# Substitutions in a nanobody against a bacterial RNA-binding protein

The target is a bacterial RNA-binding protein: MTSENYLSQTRELAGVPVNVTSYKIGDRFYCHVSSVDPGATIARVEAASSAAAETLALGKAAARLSGKRG

The starting nanobody, numbered sequentially along its chain, is: QVQLVESGGGLVQPGGSLRLSCAASGSIVSLNLHGWYRQAPGKQRELVAHIIRNGFKVYADSVKGRFTISRDNAKNTVYLQMNSLKPEDTAVYYCNEEKVDDVDGDGFDDVIDSSWGQGTQVTVSS

Modelled complex:
Amino acid sequence: MTSENYLSQTRELAGVPVNVTSYKIGDRFYCHVSSVDPGATIARVEAASSAAAETLALGKAAARLSGKRG
Amino acid sequence: QVQLVESGGGLVQPGGSLRLSCAASGSIVSLNLHGWYRQAPGKQRELVAHIIRNGFKVYADSVKGRFTISRDNAKNTVYLQMNSLKPEDTAVYYCNEEKVDDVDGDGFDDVIDSSWGQGTQVTVSS
Repeated sequence: MTSENYLSQTRELAGVPVNVTSYKIGDRFYCHVSSVDPGATIARVEAASSAAAETLALGKAAARLSGKRG
Repeated sequence: QVQLVESGGGLVQPGGSLRLSCAASGSIVSLNLHGWYRQAPGKQRELVAHIIRNGFKVYADSVKGRFTISRDNAKNTVYLQMNSLKPEDTAVYYCNEEKVDDVDGDGFDDVIDSSWGQGTQVTVSS
């Protein structure tokens, strides 16, 4: 099963440049947030809508970048 | 089971302001994602704003700088402050809540419950 609606964009999150990648497989929507340098995944979310996946991934990544996880 | 009741809609002139409220009842303490969506006649429902438990917010490009989402956990209420209203903001506004089971570590979070209000009409008319 191949992904659909693939979109990737760079934005700044908590002062850090990140890549935000969104796609759909079947009825599920995915969003990944990864650092631009070194390219590591910071957060990944699966949800029933693209908007929910993106918001949750961005929020989780922002918290991780600000050091809220010990 | 969470029940959502929207209020604060109405008729307003262009450039005006409204504050929408979404009052939640039932067991809502663990909910991670609250949102406002809108649907104009003949259009698909679209995201207006999201807020998550940690305070992170997302807005549609069309409303950035004009709308503000906020949350009062003591009152179990989510607000949408709408300023500089335009005729194109005319729509039925729905609030939404999603309960998310936060998966440990780098796993995907999973939406485990979703609730919608019945909607409140906002009309911006010159």

None of these binders has been made or assayed, and all structures and binding effects are computed predictions.

## Design 1: Gly105 to Ile, Asp109 to Ser

In the binder's CDR3, Gly105 grazes target Arg64, while Asp109 rests on target Val45 and forms a salt bridge with Lys60. With Ile and Ser there, predicted binding is about the same, and the starting nanobody remains the parent sequence. Ile105 finds no steady partner. Ser109 hydrogen-bonds to target Lys60 and pairs with the backbone of Arg44 and Glu46, which may offset the lost salt bridge.

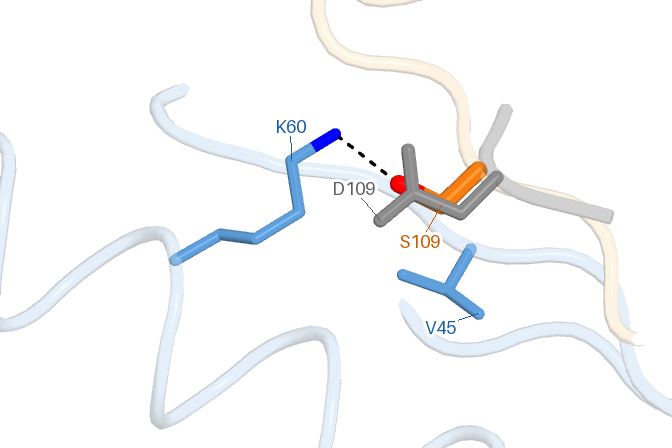
Asp109 to Ser, with the old side chain gray, the new one orange, and target Val45 and Lys60 blue. In every panel, a dashed line is a polar contact in that particular model; the description keeps to bonds found in a majority of the models.

## Design 2: Asp104 to Trp, Gly105 to Tyr

Aromatic rings replace Asp104, which has no stable target contact, and Gly105, at the fringe of target Arg64. The result is a comparable predicted binder and is not kept. Trp104 lies against target Lys60, but Tyr105 engages nothing and binder Leu47 leaves target Ala51, so gains and losses may cancel.

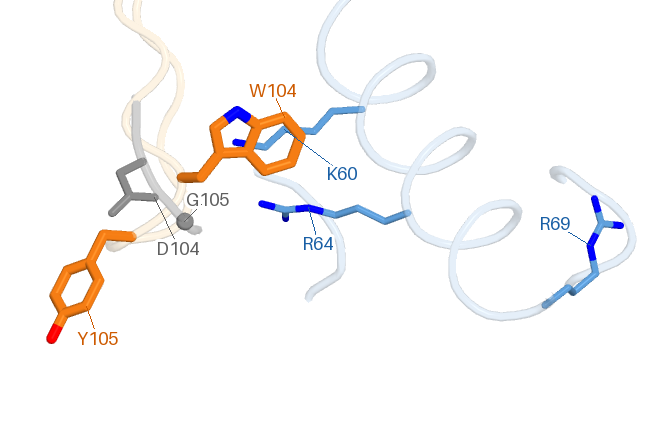
Asp104 to Trp and Gly105 to Tyr, with target Lys60, Arg64 and Arg69.

## Design 3: Phe108 to Arg, Asp110 to Val

Binder Phe108 covers target Tyr30, His32 and the strand from Arg44 to Glu46, and binder Asp110 forms a salt bridge with target Arg28. Substituting Arg and Val gives a far better predicted binder, which becomes the parent sequence.

Arg108 still lies along the strand, Val110 sits against target Glu46, and the backbone of binder Val111 gains a hydrogen bond to target Arg28. Removing a carboxylate near the acidic Glu46 may let the loop settle on the strand, despite the like charges of Arg108 and target Arg44. Neither substitution is tested alone, so the gain belongs to the pair.

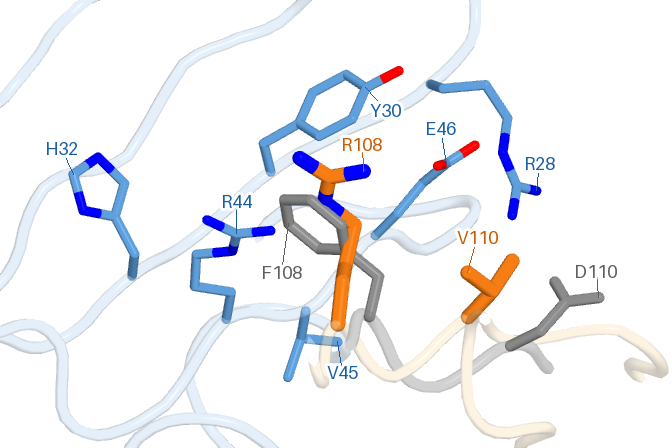
Phe108 to Arg and Asp110 to Val, with target Arg28, Tyr30, Arg44 and Glu46.

## Design 4: Phe56 to Leu, Asp109 to Val, Val111 to Asp

Phe56 in CDR2 covers Leu58, Gly59 and Ala62 on the target helix. Binder Asp109 and Val111 pair with the target strand's backbone and touch target Lys60 and Ala47, respectively. This variant is a far poorer predicted binder and cannot be placed reliably. Reduced helix coverage and a new negative charge near target Glu46 are both plausible causes.

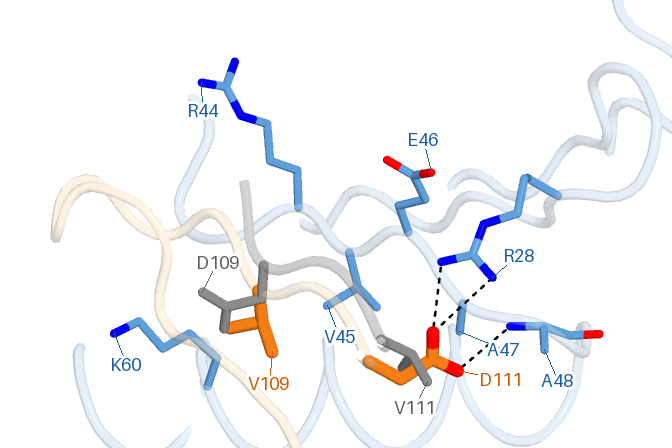
Asp109 to Val and Val111 to Asp, with target Arg44, Glu46, Ala47 and Lys60.

## Design 5: His50 to Thr, Ile52 to Asn, Asp106 to Trp

Binder His50 contacts target Ala51 and hydrogen-bonds to Thr55. Binder Ile52 meets target Gly59, and Asp106 skims target Arg44. The substitutions yield a much poorer predicted binder with no dependable docking position. Thr may be too short, and Asn too polar, to preserve the fit against the helix, although the bulky Trp could also contribute.

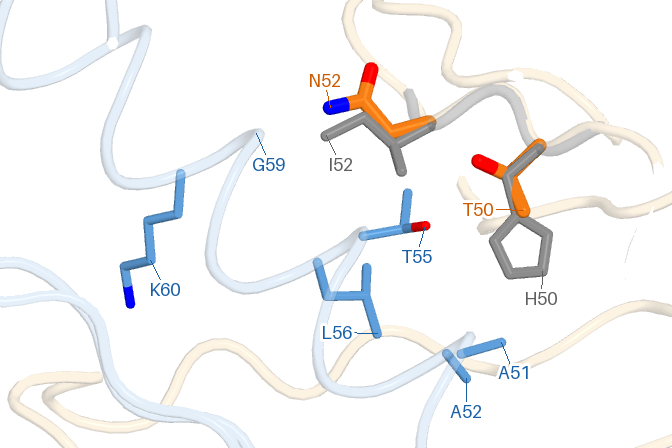
His50 to Thr and Ile52 to Asn in superposition, with target Ala51, Thr55 and Gly59.

## Design 6: Phe56 to Met, Val100 to Ile, Arg108 to Tyr

In the parent sequence, Phe56 spans target Leu58, Gly59 and Ala62, Val100 touches target Leu56, and Arg108 follows the target strand. The design is a far poorer predicted binder, even though Tyr108 hydrogen-bonds to target Tyr23 and His32 and Ile100 keeps its partner. Met56 trades target Ala62 for Thr55, and binder Asn54 loses its hydrogen bond to target Gly59, suggesting a disturbed CDR2 fit.

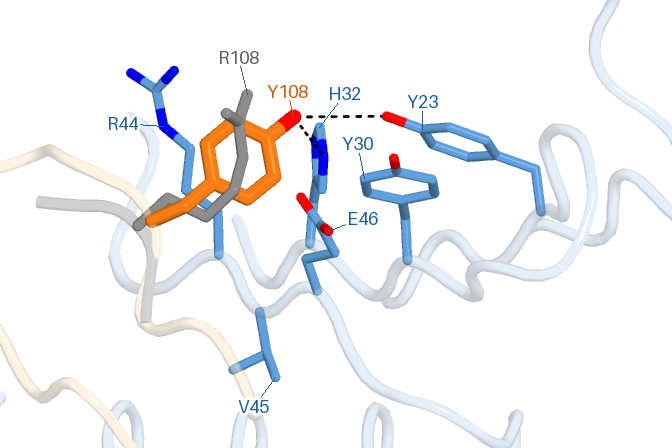
Arg108 to Tyr, with target Tyr23, Tyr30, His32 and Arg44.

## Design 7: Asp106 to Asn, Asp109 to Ser, Val110 to Leu

Binder Asp106, Asp109 and Val110 respectively brush target Arg44, form a salt bridge with Lys60, and lean on Glu46. Replacing them makes a poorer predicted binder. Asn106 and Leu110 behave like their predecessors, while Ser109 keeps the backbone pairing and hydrogen-bonds to target Lys60. Since Ser109 is tolerated in design 1, the cost may come from removing two acids together beside basic target residues.

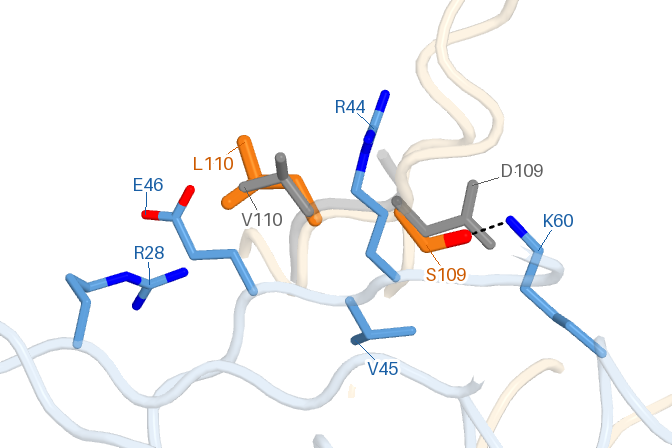
Asp109 to Ser and Val110 to Leu, with target Arg44, Glu46 and Lys60.

## Design 8: Asn54 to Tyr, Asp106 to Phe, Asp109 to Leu

More hydrophobic residues replace Asn54, which hydrogen-bonds to the backbone of target Gly59, and the aspartates beside target Arg44 and Lys60. A poorer predicted binder results. Tyr54 reaches target Ala63 and Gly70, the Phe106 backbone bonds to target Arg64, and Leu109 retains the strand pairing. These contacts apparently do not repay the lost Gly59 hydrogen bond and Asp109 salt bridge.

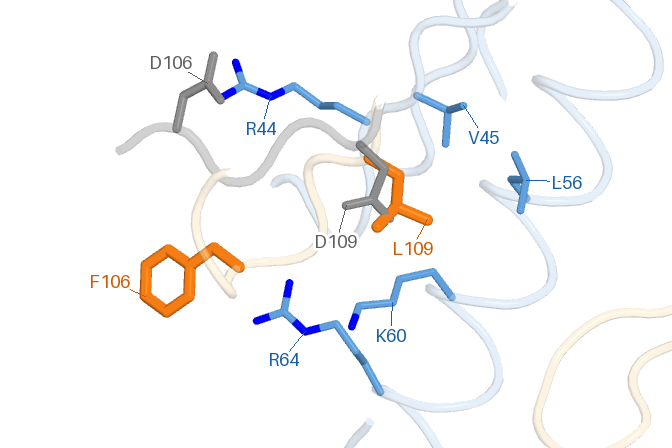
Asp109 to Leu and Asp106 to Phe, with target Arg44, Lys60 and Arg64.

## Design 9: Asn54 to Phe, Phe56 to Trp, Asp109 to Asn

Binder Asn54 and Phe56 meet the target helix around Gly59, and Asp109 pairs its charge with target Lys60. With Phe, Trp and Asn, the nanobody is a much poorer predicted binder. Phe54 touches target Gly59, Lys60 and Ala63, Trp56 adds target Leu13, and Asn109 hydrogen-bonds to Lys60. Extra aromatic surface again seems a poor exchange for the original polar interactions.

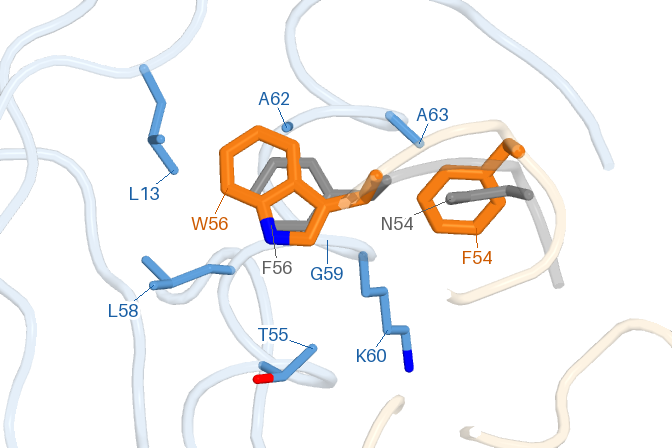
Phe56 to Trp and Asn54 to Phe, with target Leu13, Gly59, Ala62 and Ala63.

## Design 10: Leu33 to Phe, Asp109 to Arg

Leu33 in CDR1 nestles among target Ala52, Thr55 and Leu56, while binder Asp109 attracts target Lys60. Enlarging the first and reversing the charge of the second produces a far poorer predicted binder, whose placement is uncertain. Phe may crowd the helix, and Arg would be expected to repel Lys60.

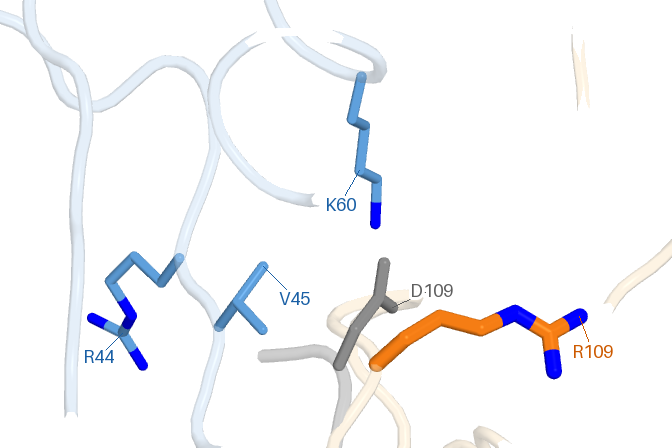
Asp109 to Arg in superposition, with target Arg44, Val45 and Lys60.

## Design 11: Asn32 to His, Leu33 to Val, Val58 to Pro

Binder Asn32 only just reaches target Leu56, Leu33 sits on the same helix, and Val58 touches target Thr55. This is a much poorer predicted binder, with no well-defined complex. Val33 may be too short, and Pro58, which lacks a backbone NH, may distort the binder's own strand.

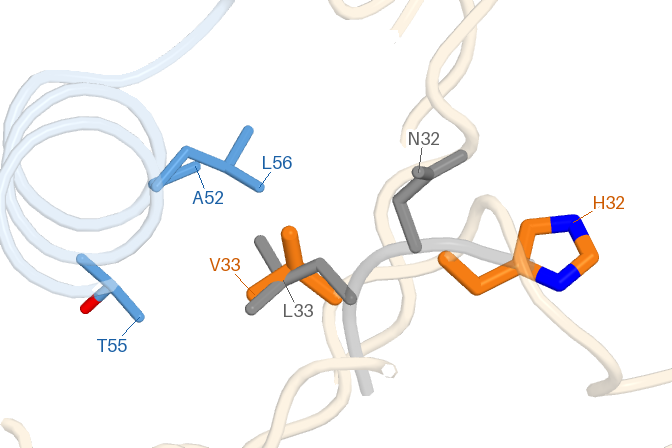
Leu33 to Val and Asn32 to His, with target Ala52, Thr55 and Leu56.

## Design 12: Asp102 to Gln, Val103 to Asp, Asp104 to Leu

None of these CDR3 residues holds a steady target contact in the parent sequence. Changing them to Gln, Asp and Leu gives a better predicted binder, which is carried forward as the parent sequence.

Gln102 remains free, but the backbones of Asp103 and Leu104 hydrogen-bond to target Lys60 and Arg64, respectively. Because these bonds use the main chain, the benefit probably reflects a loop shape better suited to the basic side of the helix. No single substitution can be credited.

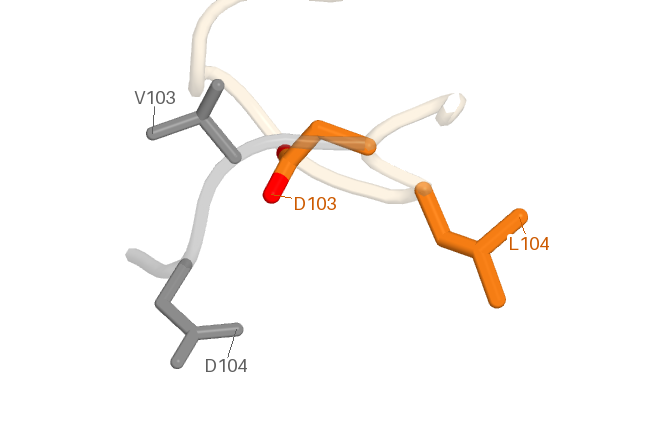
Val103 to Asp and Asp104 to Leu in superposition, with no target residue near enough to draw.

## Design 13: Leu33 to Val, Asp103 to Pro

Binder Leu33 now touches target Ala52 and Leu56, and the Asp103 backbone bonds to target Lys60. The substituted nanobody is a far poorer predicted binder. Val33 reaches only Leu56, Pro103 disengages, and binder Leu104 and Gly105 lose their bonds to target Arg64. Both a shorter side chain on the helix and a proline-constrained loop could be responsible.

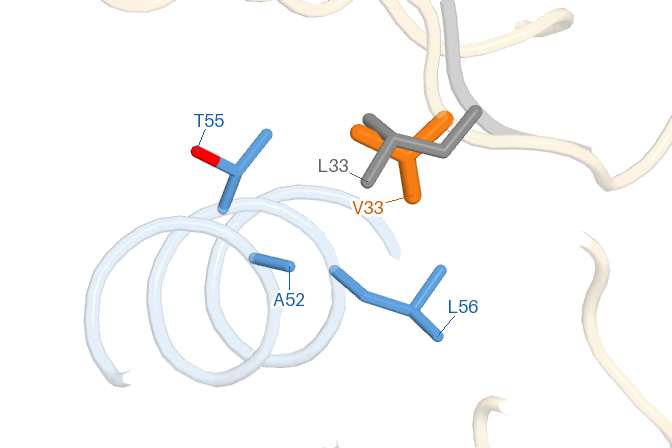
Leu33 to Val, with target Ala52, Thr55 and Leu56.

## Design 14: Val100 to Ser, Gly107 to Ser, Arg108 to Met

Binder Val100 contacts target Leu56, Gly107 grazes target Arg44, and Arg108 lies across target Tyr30 and the strand. Together the substitutions make a poorer predicted binder. Met108 keeps the same packing partners and Ser107 stays peripheral, but Ser100 lets go of Leu56. That lost hydrophobic contact is the most visible candidate for the decline.

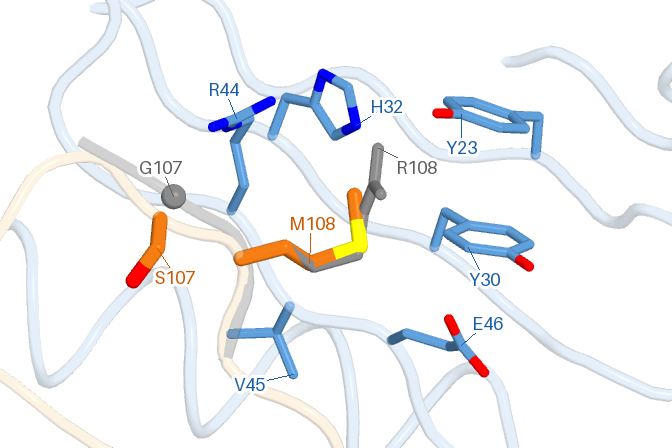
Arg108 to Met and Gly107 to Ser, with target Tyr30, Arg44, Val45 and Glu46.

## Design 15: Arg108 to Tyr, Asp109 to Ser, Val110 to Phe

This binder segment runs along target Arg44 to Glu46, with Asp109 also holding target Lys60. Its replacement gives a much poorer predicted binder. Tyr108 hydrogen-bonds to target Glu46 but leaves Tyr30 and Val45, Ser109 keeps the backbone pairing, and Phe110 stays on Glu46. Binder Asp103 takes up a salt bridge with Lys60, yet it and Leu104 lose their backbone bonds to the target, suggesting an unfavorable shift of the loop.

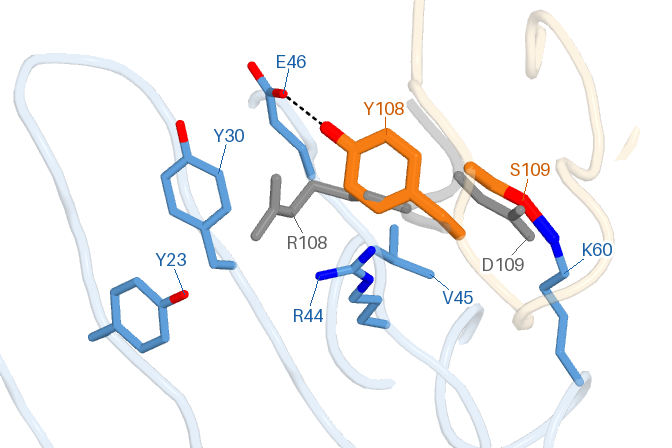
Arg108 to Tyr and Asp109 to Ser, with target Tyr30, Arg44, Glu46 and Lys60.

## Design 16: His50 to Asp, Glu98 to Ala

Binder His50 rests on target Ala51 and Ala52 and hydrogen-bonds to Thr55, whereas binder Glu98 scarcely meets Ala52. The variant is a far poorer predicted binder without a credible bound arrangement. A carboxylate probably suits these alanines badly, and design 5 also points to His50, though neither design isolates it.

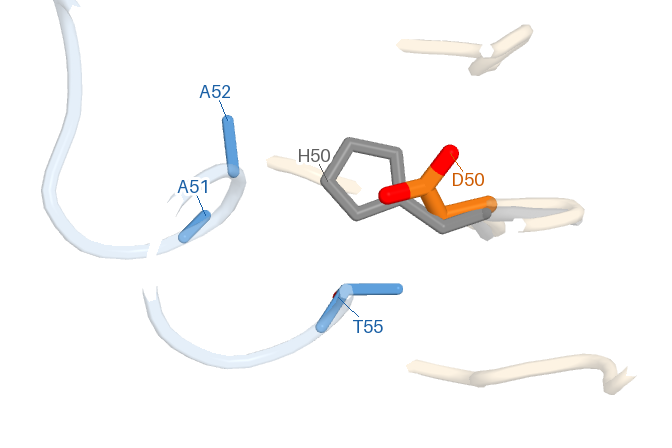
His50 to Asp in superposition, with target Ala51, Ala52 and Thr55.

## Design 17: Leu33 to Ile, Glu98 to Asn

An isomer replaces Leu33, which lies on target Ala52 and Leu56, and an amide replaces Glu98 at the edge of Ala52. The outcome is a much poorer predicted binder. Local contacts are unchanged and do not explain this. Farther away, binder residues 103 to 105 lose their backbone bonds to target Lys60 and Arg64, so the effect may act through CDR3 shape.

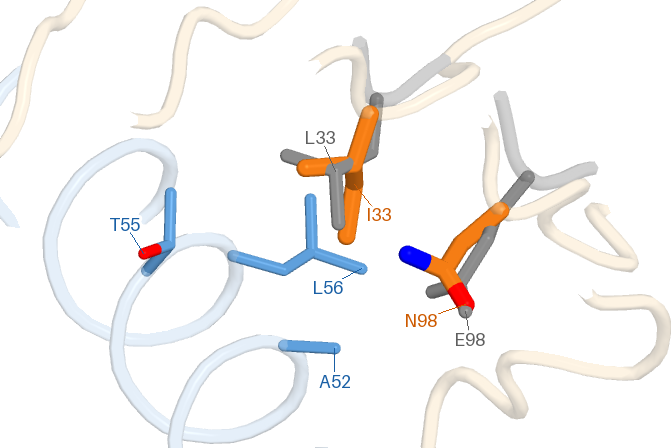
Leu33 to Ile and Glu98 to Asn, with target Ala52, Thr55 and Leu56.

## Design 18: Leu33 to Lys, Gly105 to Met, Asp109 to Pro

Binder Leu33 covers target Ala52 and Leu56, while the backbones of Gly105 and Asp109 bond to target Arg64 and the target strand, respectively. This combination is a far poorer predicted binder, and its orientation is unresolved. Lys brings charge to a nonpolar patch and Pro cannot donate a backbone hydrogen bond, either of which could disrupt the interface.

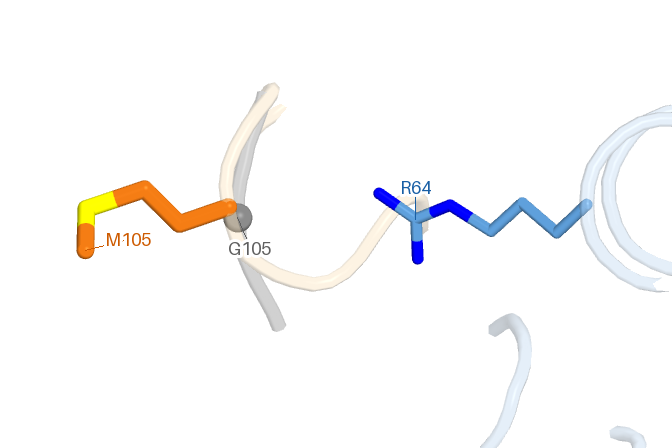
Gly105 to Met in superposition, with target Arg64.

## Design 19: Gly105 to Asp, Val111 to Tyr

Binder Gly105 bonds to target Arg64, and Val111 touches target Ala47 while its backbone bonds to Arg28 and Glu46. With Asp and Tyr, the design is a much poorer predicted binder. Tyr111 keeps those contacts and adds target Val45 and Leu56, but binder Val100 loses Leu56 and residues 103 to 105 lose their backbone bonds to the helix. The ring may displace Val100, or the loop may need glycine's flexibility.

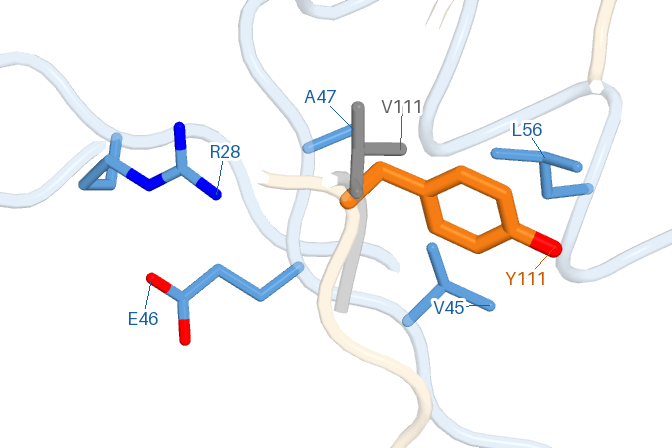
Val111 to Tyr, with target Arg28, Val45, Glu46, Ala47 and Leu56.

## The resulting sequence and the target's preferences

The best design overall is design 12, a far better predicted binder than the starting nanobody, with a confidently modelled interface. It carries Asp102 to Gln, Val103 to Asp, Asp104 to Leu, Phe108 to Arg and Asp110 to Val.

Its sequence is: QVQLVESGGGLVQPGGSLRLSCAASGSIVSLNLHGWYRQAPGKQRELVAHIIRNGFKVYADSVKGRFTISRDNAKNTVYLQMNSLKPEDTAVYYCNEEKVDQDLGDGRDVVIDSSWGQGTQVTVSS

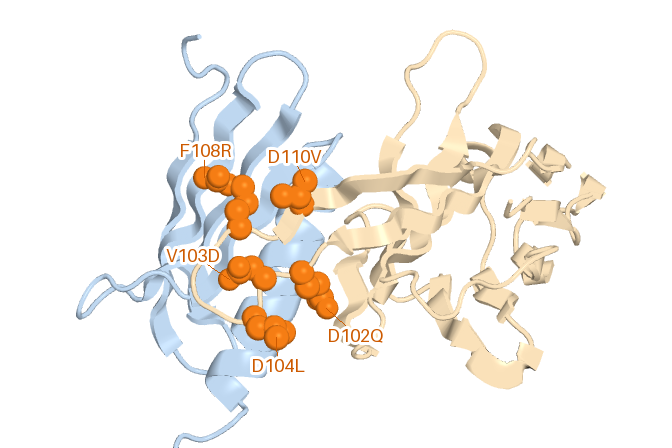
The final complex, with the target pale blue, the binder pale orange, and side chains that differ from the start as orange spheres.

Against the target helix from Ala51 to Ala62, the predictions favor the binder's original residues: nonpolar Leu33, Ile52, Phe56, Val58 and Val100, with His50 and Asn54 hydrogen-bonding to target Thr55 and Gly59. Every design that alters this set is a poorer predicted binder, although each combines several substitutions.

Along the target strand, they favor binder Arg108 together with Val110, a compact Val111, and backbones at 109 and 111 that are free to pair with the target. Asp109 complements target Lys60, though Ser is tolerated in one setting. Binder residues 103 to 105 appear to serve mainly by presenting their backbone to target Lys60 and Arg64.

The predictions disfavor charge against the nonpolar helix face, proline at interface positions, and bulky aromatics that add contacts at the expense of existing hydrogen bonds.